A binder for this site on the RNA-binding protein KhpA has to handle several kinds of chemistry at once. An exposed beta-strand offers backbone hydrogen bonds, the helices beside it present nonpolar side chains, and arginines and aspartates scatter charge around both. Here a 123-residue nanobody is varied against that surface, with each variant compared to the current lead, the best design so far. Nothing was measured in a lab: every structure and every outcome comes from a computer prediction.

The target sequence is MLEEALEHLVKGIVDNPDDVQVASRNLRRGRVLEVRVHPDDLGKVIGRNGRTARALRTVVGAIGGRGVRVDLVDVDHVR

The starting nanobody is QVQLQESGGGLVQAGGSLRVSCAASGRISRDYAMAWFRQAPGKEREFLAAMLDEMTGLYGDSVRGRFTISRDYAKNSVDLQLDGLRPEDTAVYYCAAIRLSTDVRRPSNADYWGQGTQVTVSS

Co-folded model of the target and the binder:
Amino acid sequence: MLEEALEHLVKGIVDNPDDVQVASRNLRRGRVLEVRVHPDDLGKVIGRNGRTARALRTVVGAIGGRGVRVDLVDVDHVR
Amino acid sequence: QVQLQESGGGLVQAGGSLRVSCAASGRISRDYAMAWFRQAPGKEREFLAAMLDEMTGLYGDSVRGRFTISRDYAKNSVDLQLDGLRPEDTAVYYCAAIRLSTDVRRPSNADYWGQGTQVTVSS
Repeated sequence: MLEEALEHLVKGIVDNPDDVQVASRNLRRGRVLEVRVHPDDLGKVIGRNGRTARALRTVVGAIGGRGVRVDLVDVDHVR
Repeated sequence: QVQLQESGGGLVQAGGSLRVSCAASGRISRDYAMAWFRQAPGKEREFLAAMLDEMTGLYGDSVRGRFTISRDYAKNSVDLQLDGLRPEDTAVYYCAAIRLSTDVRRPSNADYWGQGTQVTVSS
């Protein structure tokens, strides 16, 4: 499953792997994988200049097709 | 130089929808995220969402599932679809360009701001 592959990759990046959740949603514009991580790990998933997030998107696109979007959710940041 | 201009604000009843758009006057470097914030009276600017690249969004949890950020290539804009609007969503909505080398959720890191577009949600 694409969700499981992305979850595995993200768990390898973060300091708090037990907080990683990946869910699939189908929107009008296509499939979206929503990634939730511990708030202290969000920067690691984005990476310097967005490089890590871009790499994750590239892998997801290679496996699941170019129409699959990856969204990150900031659970504790409301500013 | 880059100038950002928001549009699409207005008055809508609770439960309704609006789409706000952010157009840039020039090409935004790939080193920037395009982000949406809002500011209600008496409050600080609140992060809503950012496009990190063409297919990667970042959302504040409070708006997840209700707001959707996207790129509109025909209009060369970054749009925020506002669904399930509530009176507490009433605010001025701002577009910003923020370097990806910084925390894109912080308004103080923005290099460019639009003028804002008012969204008012009546009960």

Residues are numbered sequentially along each chain, not by an antibody scheme, and all mutations are in the binder. At the start, the binder's CDR2 loop lies along the target strand, pairing its backbone with Val70, Leu72 and Asp74, while CDR3 reaches the target's Leu42 and Asn49.

The first variant is Arg30Leu/Leu52Ile. Arg30, in CDR1, sits near the like charge of the target's Arg54, and Leu52, in CDR2, rests against the target's Ile46. The pair is predicted to be neutral, and the starting design stays the lead. Ile52 keeps the Ile46 contact and Leu30 finds no stable partner. Any relief from charge repulsion may be offset by contacts lost elsewhere, including a hydrogen bond from the binder's Tyr59 to the target's Arg69.

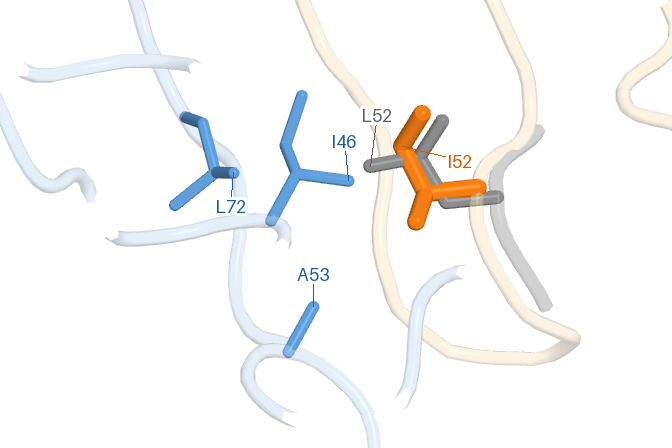
Leu52Ile beside target Ile46, Ala53 and Leu72, with the old side chain gray, the new one orange and the target's residues blue. Only one of the repeated predictions is pictured each time, with dashes for its possible hydrogen bonds; the text goes by what most predictions agree on, which may be fewer bonds.

Leu58Val shortens a CDR2 side chain that nestles against the target's Leu42 and Leu72. This too is predicted to be neutral and is not kept. Valine holds on to Leu72 and trades Leu42 for Ile46, so this nonpolar patch seems to accept either residue.

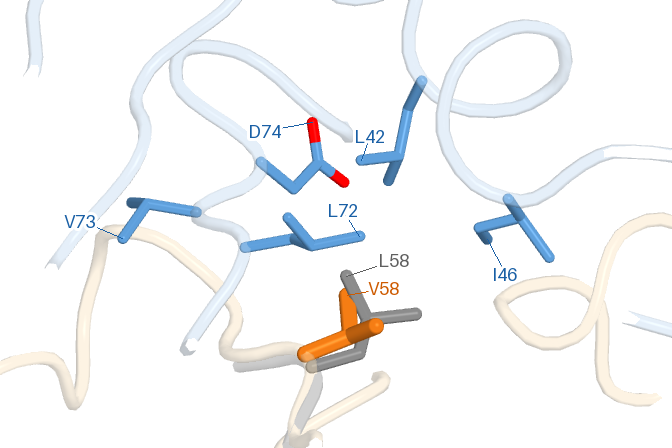
Leu58Val with target Leu42, Ile46 and Leu72.

Thr56Glu/Ser101Leu alters residues with only glancing contacts: Thr56 in CDR2 with the target's Ala53, Arg57, Val70 and Asp71, and Ser101 in CDR3 with its Asn49. The result is a predicted loss. The variant has no reliable docked position, and although the larger side chains might crowd the interface, neither can be singled out.

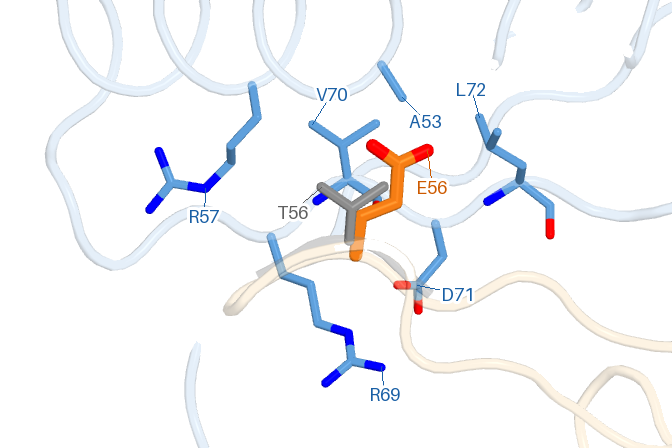
Thr56Glu laid onto the earlier design's pose, near target Ala53, Arg57, Val70 and Asp71.

Leu58Val returns in Leu58Val/Ser101Lys/Thr102Pro. Leu58 lies on the target's Leu42 and Leu72, Ser101 grazes its Asn49, and Thr102 has no lasting contact. The combination is predicted to be beneficial and becomes the current lead. Val58 keeps both leucine contacts, Lys101 brushes the target's Ile46, and Pro102 settles against its Gly43 and Gly47. Elsewhere, the binder's Arg30 gains a backbone hydrogen bond to target Arg54, while its Asp61 loses a salt bridge to target Arg36. Since Leu58Val was neutral alone, the CDR3 pair probably contributes, perhaps by stiffening the loop or covering the glycines.

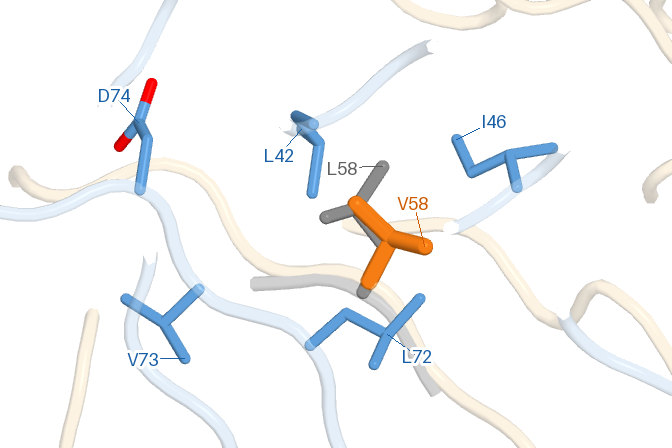
Leu58Val among target Leu42, Ile46, Leu72 and Asp74.

Arg30Thr/Asp53Asn/Leu100Phe touches all three CDRs. Arg30 has its backbone hydrogen bond to the target's Arg54, Asp53 lightly meets Arg54 and Arg57, and Leu100 leans on Asn49. A large predicted loss follows, with no dependable model of the complex. Removing a negative charge beside the arginines could be costly, as could the bulkier ring at 100, but the effects cannot be separated.

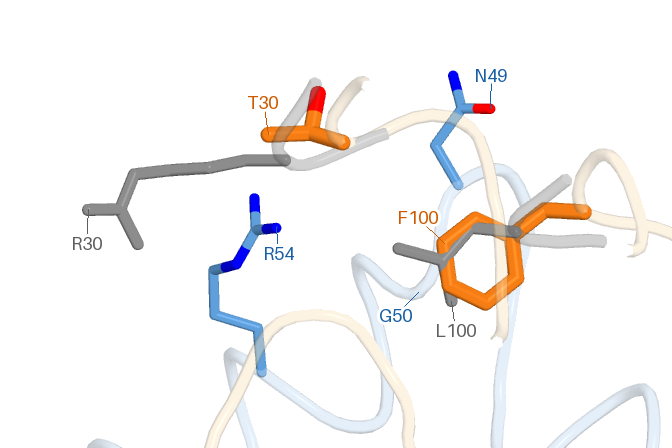
Leu100Phe and Arg30Thr with target Asn49, Gly50 and Arg54.

Met55Arg/Tyr59Leu changes both ends of the paired CDR2 segment. Met55 lies against the target's Arg57, Gly67 and Arg69, while Tyr59 hydrogen-bonds to Arg69 and covers Asp71 and Val73. This is a predicted gain, and both mutations join the lead. Arg55 still contacts Arg57 and Gly67, Leu59 still covers Asp71 and Val73, and both keep their backbone pairing, though neither retains Arg69. The contacts do not explain the gain, especially with a new positive charge beside a target arginine.

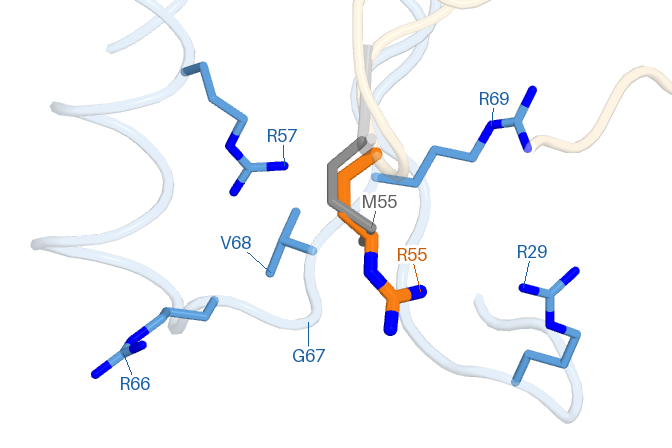
Met55Arg near target Arg57, Gly67 and Arg69.

Arg55Tyr/Leu59Asn revisits those positions, where Arg55 rests on the target's Arg57 and Gly67, and Leu59 on its Asp71 and Val73. It is predicted to be deleterious. Tyr55 makes the same contacts as arginine. Asn59 adds hydrogen bonds to Asp71 and the Asp74 backbone but gives up the packing, which suggests that nonpolar cover on this strand may be worth more, although Tyr55 could share the blame.

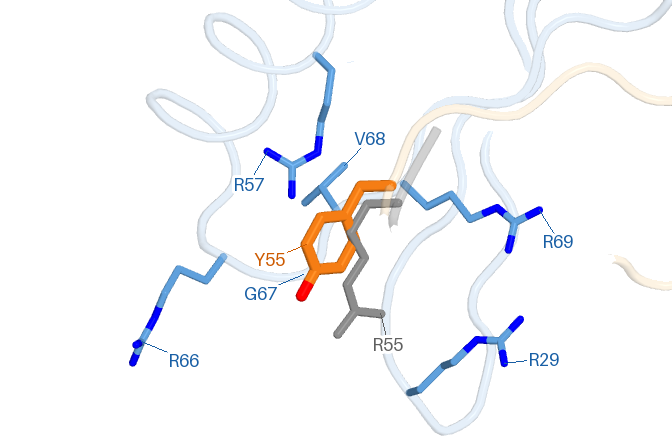
Arg55Tyr with target Arg57, Gly67 and Arg69.

In Asp31Leu/Leu52Phe/Arg55Lys, the outgoing Asp31 of CDR1 forms a salt bridge with the target's Arg54, Leu52 now just grazes Ala53, and Arg55 contacts Arg57 and Gly67. The variant is predicted to be strongly deleterious and has no credible placement on the target. The missing salt bridge and the added bulk at 52 are both possible causes.

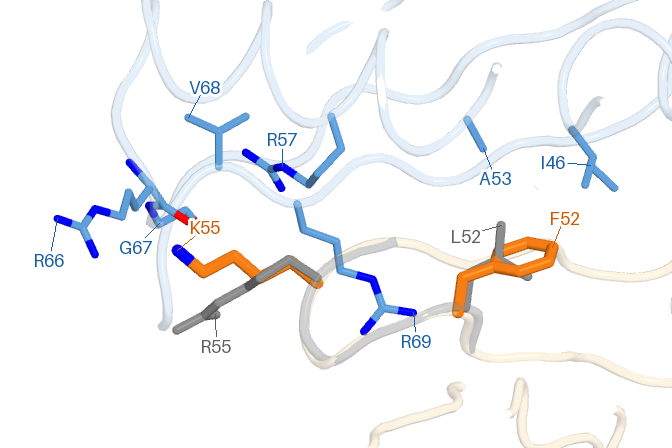
Arg55Lys and Leu52Phe laid onto the earlier design's pose, near target Ile46, Ala53, Arg57 and Gly67.

Gly57Pro/Arg105Tyr comes next. The binder's Gly57 pairs its backbone with the target's Val70 and Leu72, and Arg105, in CDR3, lies against Leu42 while forming a salt bridge with Asp74. The predicted loss is large, and the docking becomes uncertain. Proline has no backbone NH to donate and tyrosine has no positive charge, so either could undo an existing interaction.

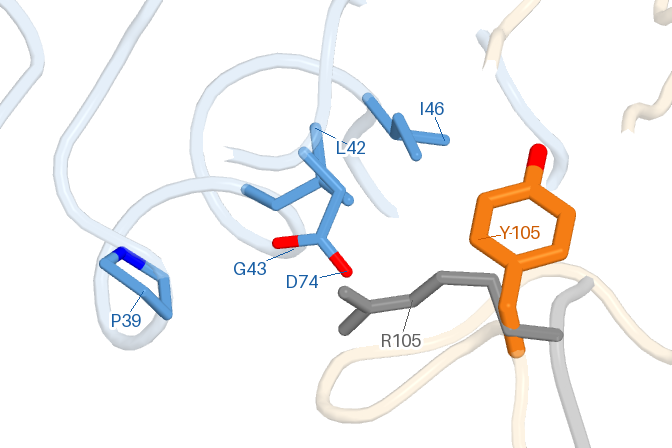
Arg105Tyr with target Pro39, Leu42 and Asp74.

Asp31Ser/Val58Leu/Pro102Thr restores two starting residues and removes a charge. In the lead, Asp31 pairs with the target's Arg54, Val58 touches Ile46 and Leu72, and Pro102 touches Arg48. The set is predicted to be neutral, so the lead stands. Leu58 contacts Leu42 and Leu72, while Ser31 and Thr102 have no steady partners. The binder's Asp53 picks up a salt bridge with target Arg57, which may compensate. Neither the Asp31 charge nor the proline appears essential here.

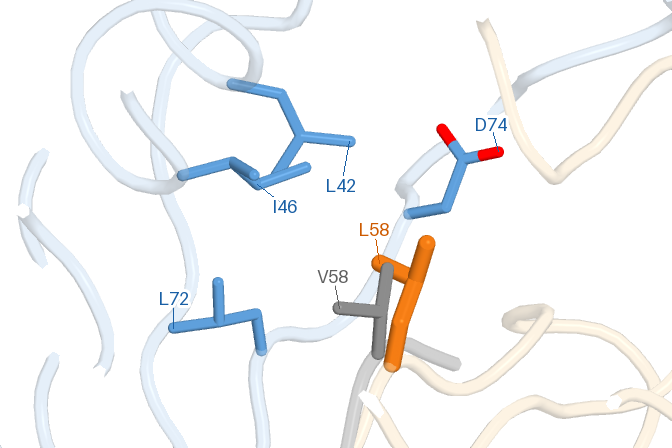
Val58Leu beside target Leu42, Ile46 and Leu72.

Lys101Arg keeps the charge of a residue that only skims the target's Ile46 and Gly47. It brings a large predicted loss, leaving no trustworthy binding geometry. Such light contacts do not account for this, and the result shows that a conservative swap is not always a safe one.

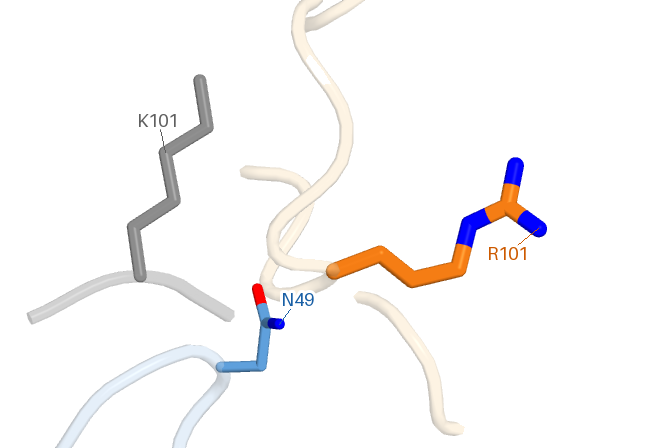
Lys101Arg laid onto the earlier design's pose, near target Asn49.

Asp31Val replaces, on its own, the residue that forms the salt bridge to the target's Arg54. It is predicted to be neutral and is set aside. Valine only brushes Arg54, so the bridge seems to add little, perhaps because water competes for it. This also makes the lost charge a less likely cause of the Asp31Leu/Leu52Phe/Arg55Lys result.

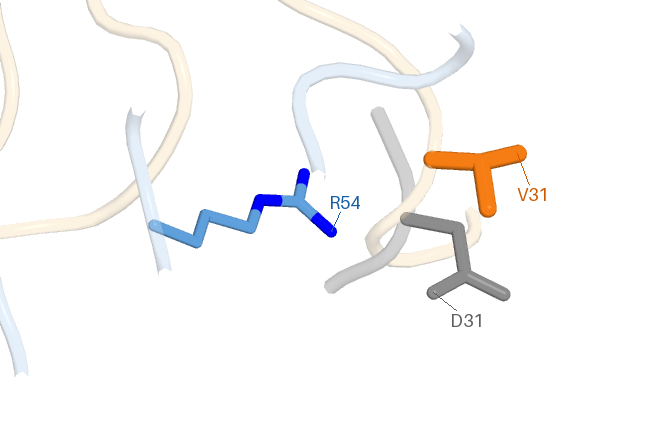
Asp31Val next to target Arg54.

Val58Trp puts the largest side chain where valine meets the target's Ile46 and Leu72. It is predicted to be strongly deleterious, and no convincing complex emerges. The indole ring is probably too big to fit while the neighboring backbone stays paired.

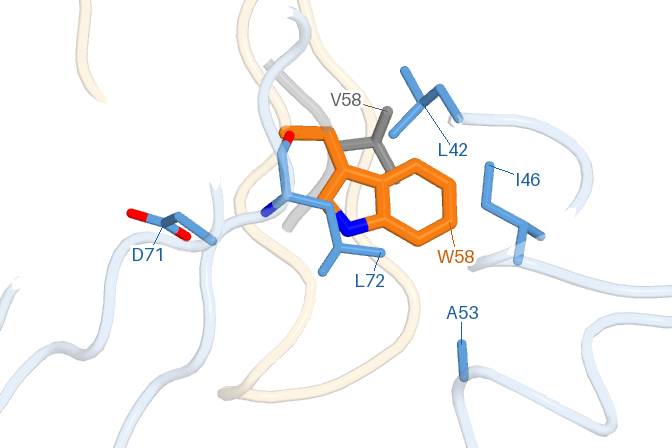
Val58Trp laid onto the earlier design's pose, among target Leu42, Ile46, Ala53 and Leu72.

Val58Leu makes a smaller change at the same contact with the target's Ile46 and Leu72. The prediction is neutral, and valine stays. Leucine reaches Leu42 and Leu72, again suggesting that either modest aliphatic side chain fills this space adequately.

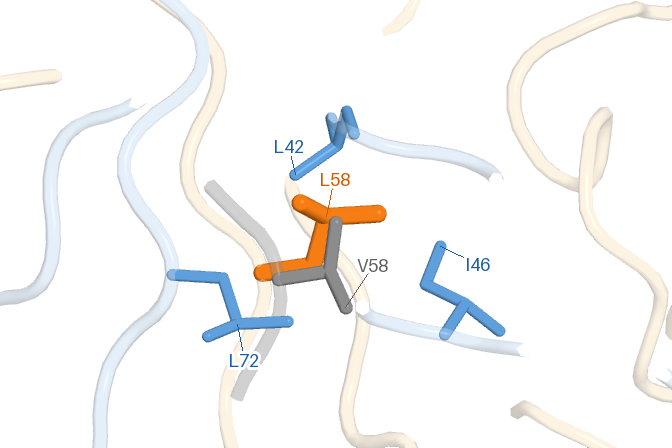
Val58Leu with target Leu42, Ile46 and Leu72.

Leu52Phe/Asp53Thr changes CDR2 neighbors that make faint contact with the target's Ala53 and Arg57, respectively. The outcome is a large predicted loss, without a well-defined docking. Phe52 and the removal of Asp53 have each appeared in another large loss, but neither is tested alone. These residues may help shape the loop more than they touch the target.

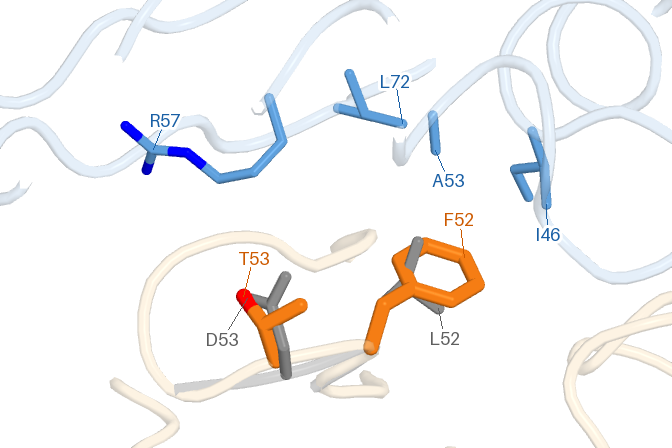
Leu52Phe and Asp53Thr laid onto the earlier design's pose, near target Ile46, Ala53 and Arg57.

Arg105Tyr now appears by itself, replacing the arginine that lies on the target's Leu42 and pairs with Asp74. It is predicted to be strongly deleterious, again with no reliable placement. Arginine probably suits this spot because its long stem covers leucine while its charged tip reaches aspartate. This mutation suffices to explain the Gly57Pro/Arg105Tyr result, which leaves the proline's own effect unknown.

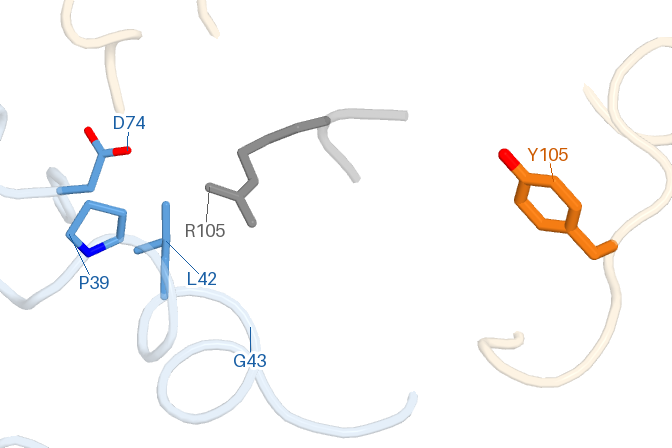
Arg105Tyr laid onto the earlier design's pose, with target Leu42 and Asp74.

Arg55Glu reverses the charge of the residue lying against the target's Arg57 and Gly67. It gives a large predicted gain and becomes the current lead. Glu55 keeps the backbone pairing with Val70, forms a salt bridge with Arg57, and hydrogen-bonds to the Gly67 backbone. The binder's Thr56 also gains a hydrogen bond to that arginine. Turning repulsion into attraction, right beside the strand pairing, is the likely reason.

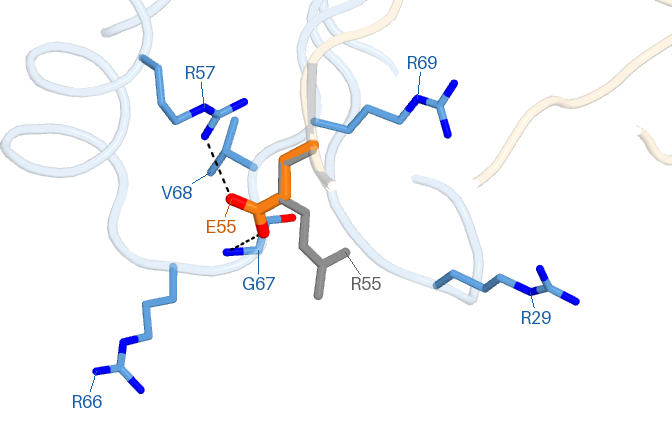
Arg55Glu with target Arg57, Gly67 and Arg69.

Gly57Val/Leu59Met/Leu100His is made on this new lead. The binder's Gly57 pairs with the target's Val70 and Leu72, Leu59 covers Asp71 and Val73, and Leu100 now sits on Gly50. The predicted loss is large, and the complex cannot be modelled with confidence. A branched side chain at 57 might obstruct the close approach of the strands, though the other mutations could also be responsible.

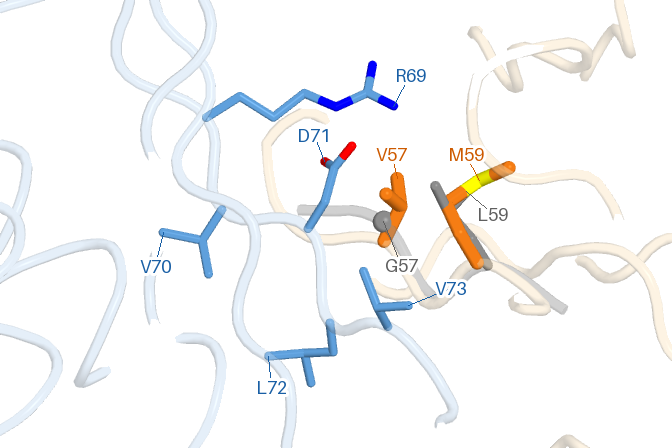
Gly57Val and Leu59Met along the target strand from Arg69 to Val73.

The best design overall is the lead produced by Arg55Glu. Relative to the start it carries Met55Glu/Leu58Val/Tyr59Leu/Ser101Lys/Thr102Pro, a large predicted gain with a confidently modelled interface.

Its sequence is QVQLQESGGGLVQAGGSLRVSCAASGRISRDYAMAWFRQAPGKEREFLAAMLDEETGVLGDSVRGRFTISRDYAKNSVDLQLDGLRPEDTAVYYCAAIRLKPDVRRPSNADYWGQGTQVTVSS

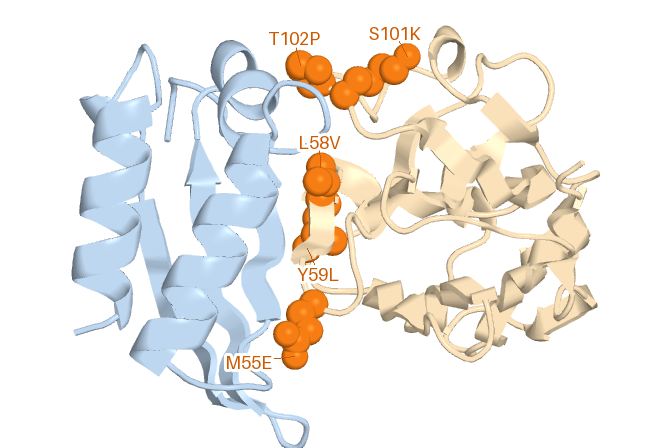
The whole final complex, with the target pale blue, the binder pale orange and the side chains that differ from the start as orange spheres.

The predictions favor a binder that pairs its CDR2 backbone, through positions 55, 57 and 59, with the target's Val70 and Leu72. Around that pairing, the clearest preferences are glutamate at 55, facing the target's Arg57, and arginine at 105, spanning its Leu42 and Asp74. Position 58 is best served by valine or leucine, and position 59 probably by a side chain such as leucine that covers the target's Val73. Lysine at 101 and proline at 102 arrive together in a gain, although the proline looks replaceable, as does the salt bridge from Asp31.

The predictions argue directly against tryptophan at 58, tyrosine at 105 and arginine at 101. On weaker evidence from combined mutations, they also favor keeping the binder's Gly57, Asp53 and Leu100, and avoiding phenylalanine at 52.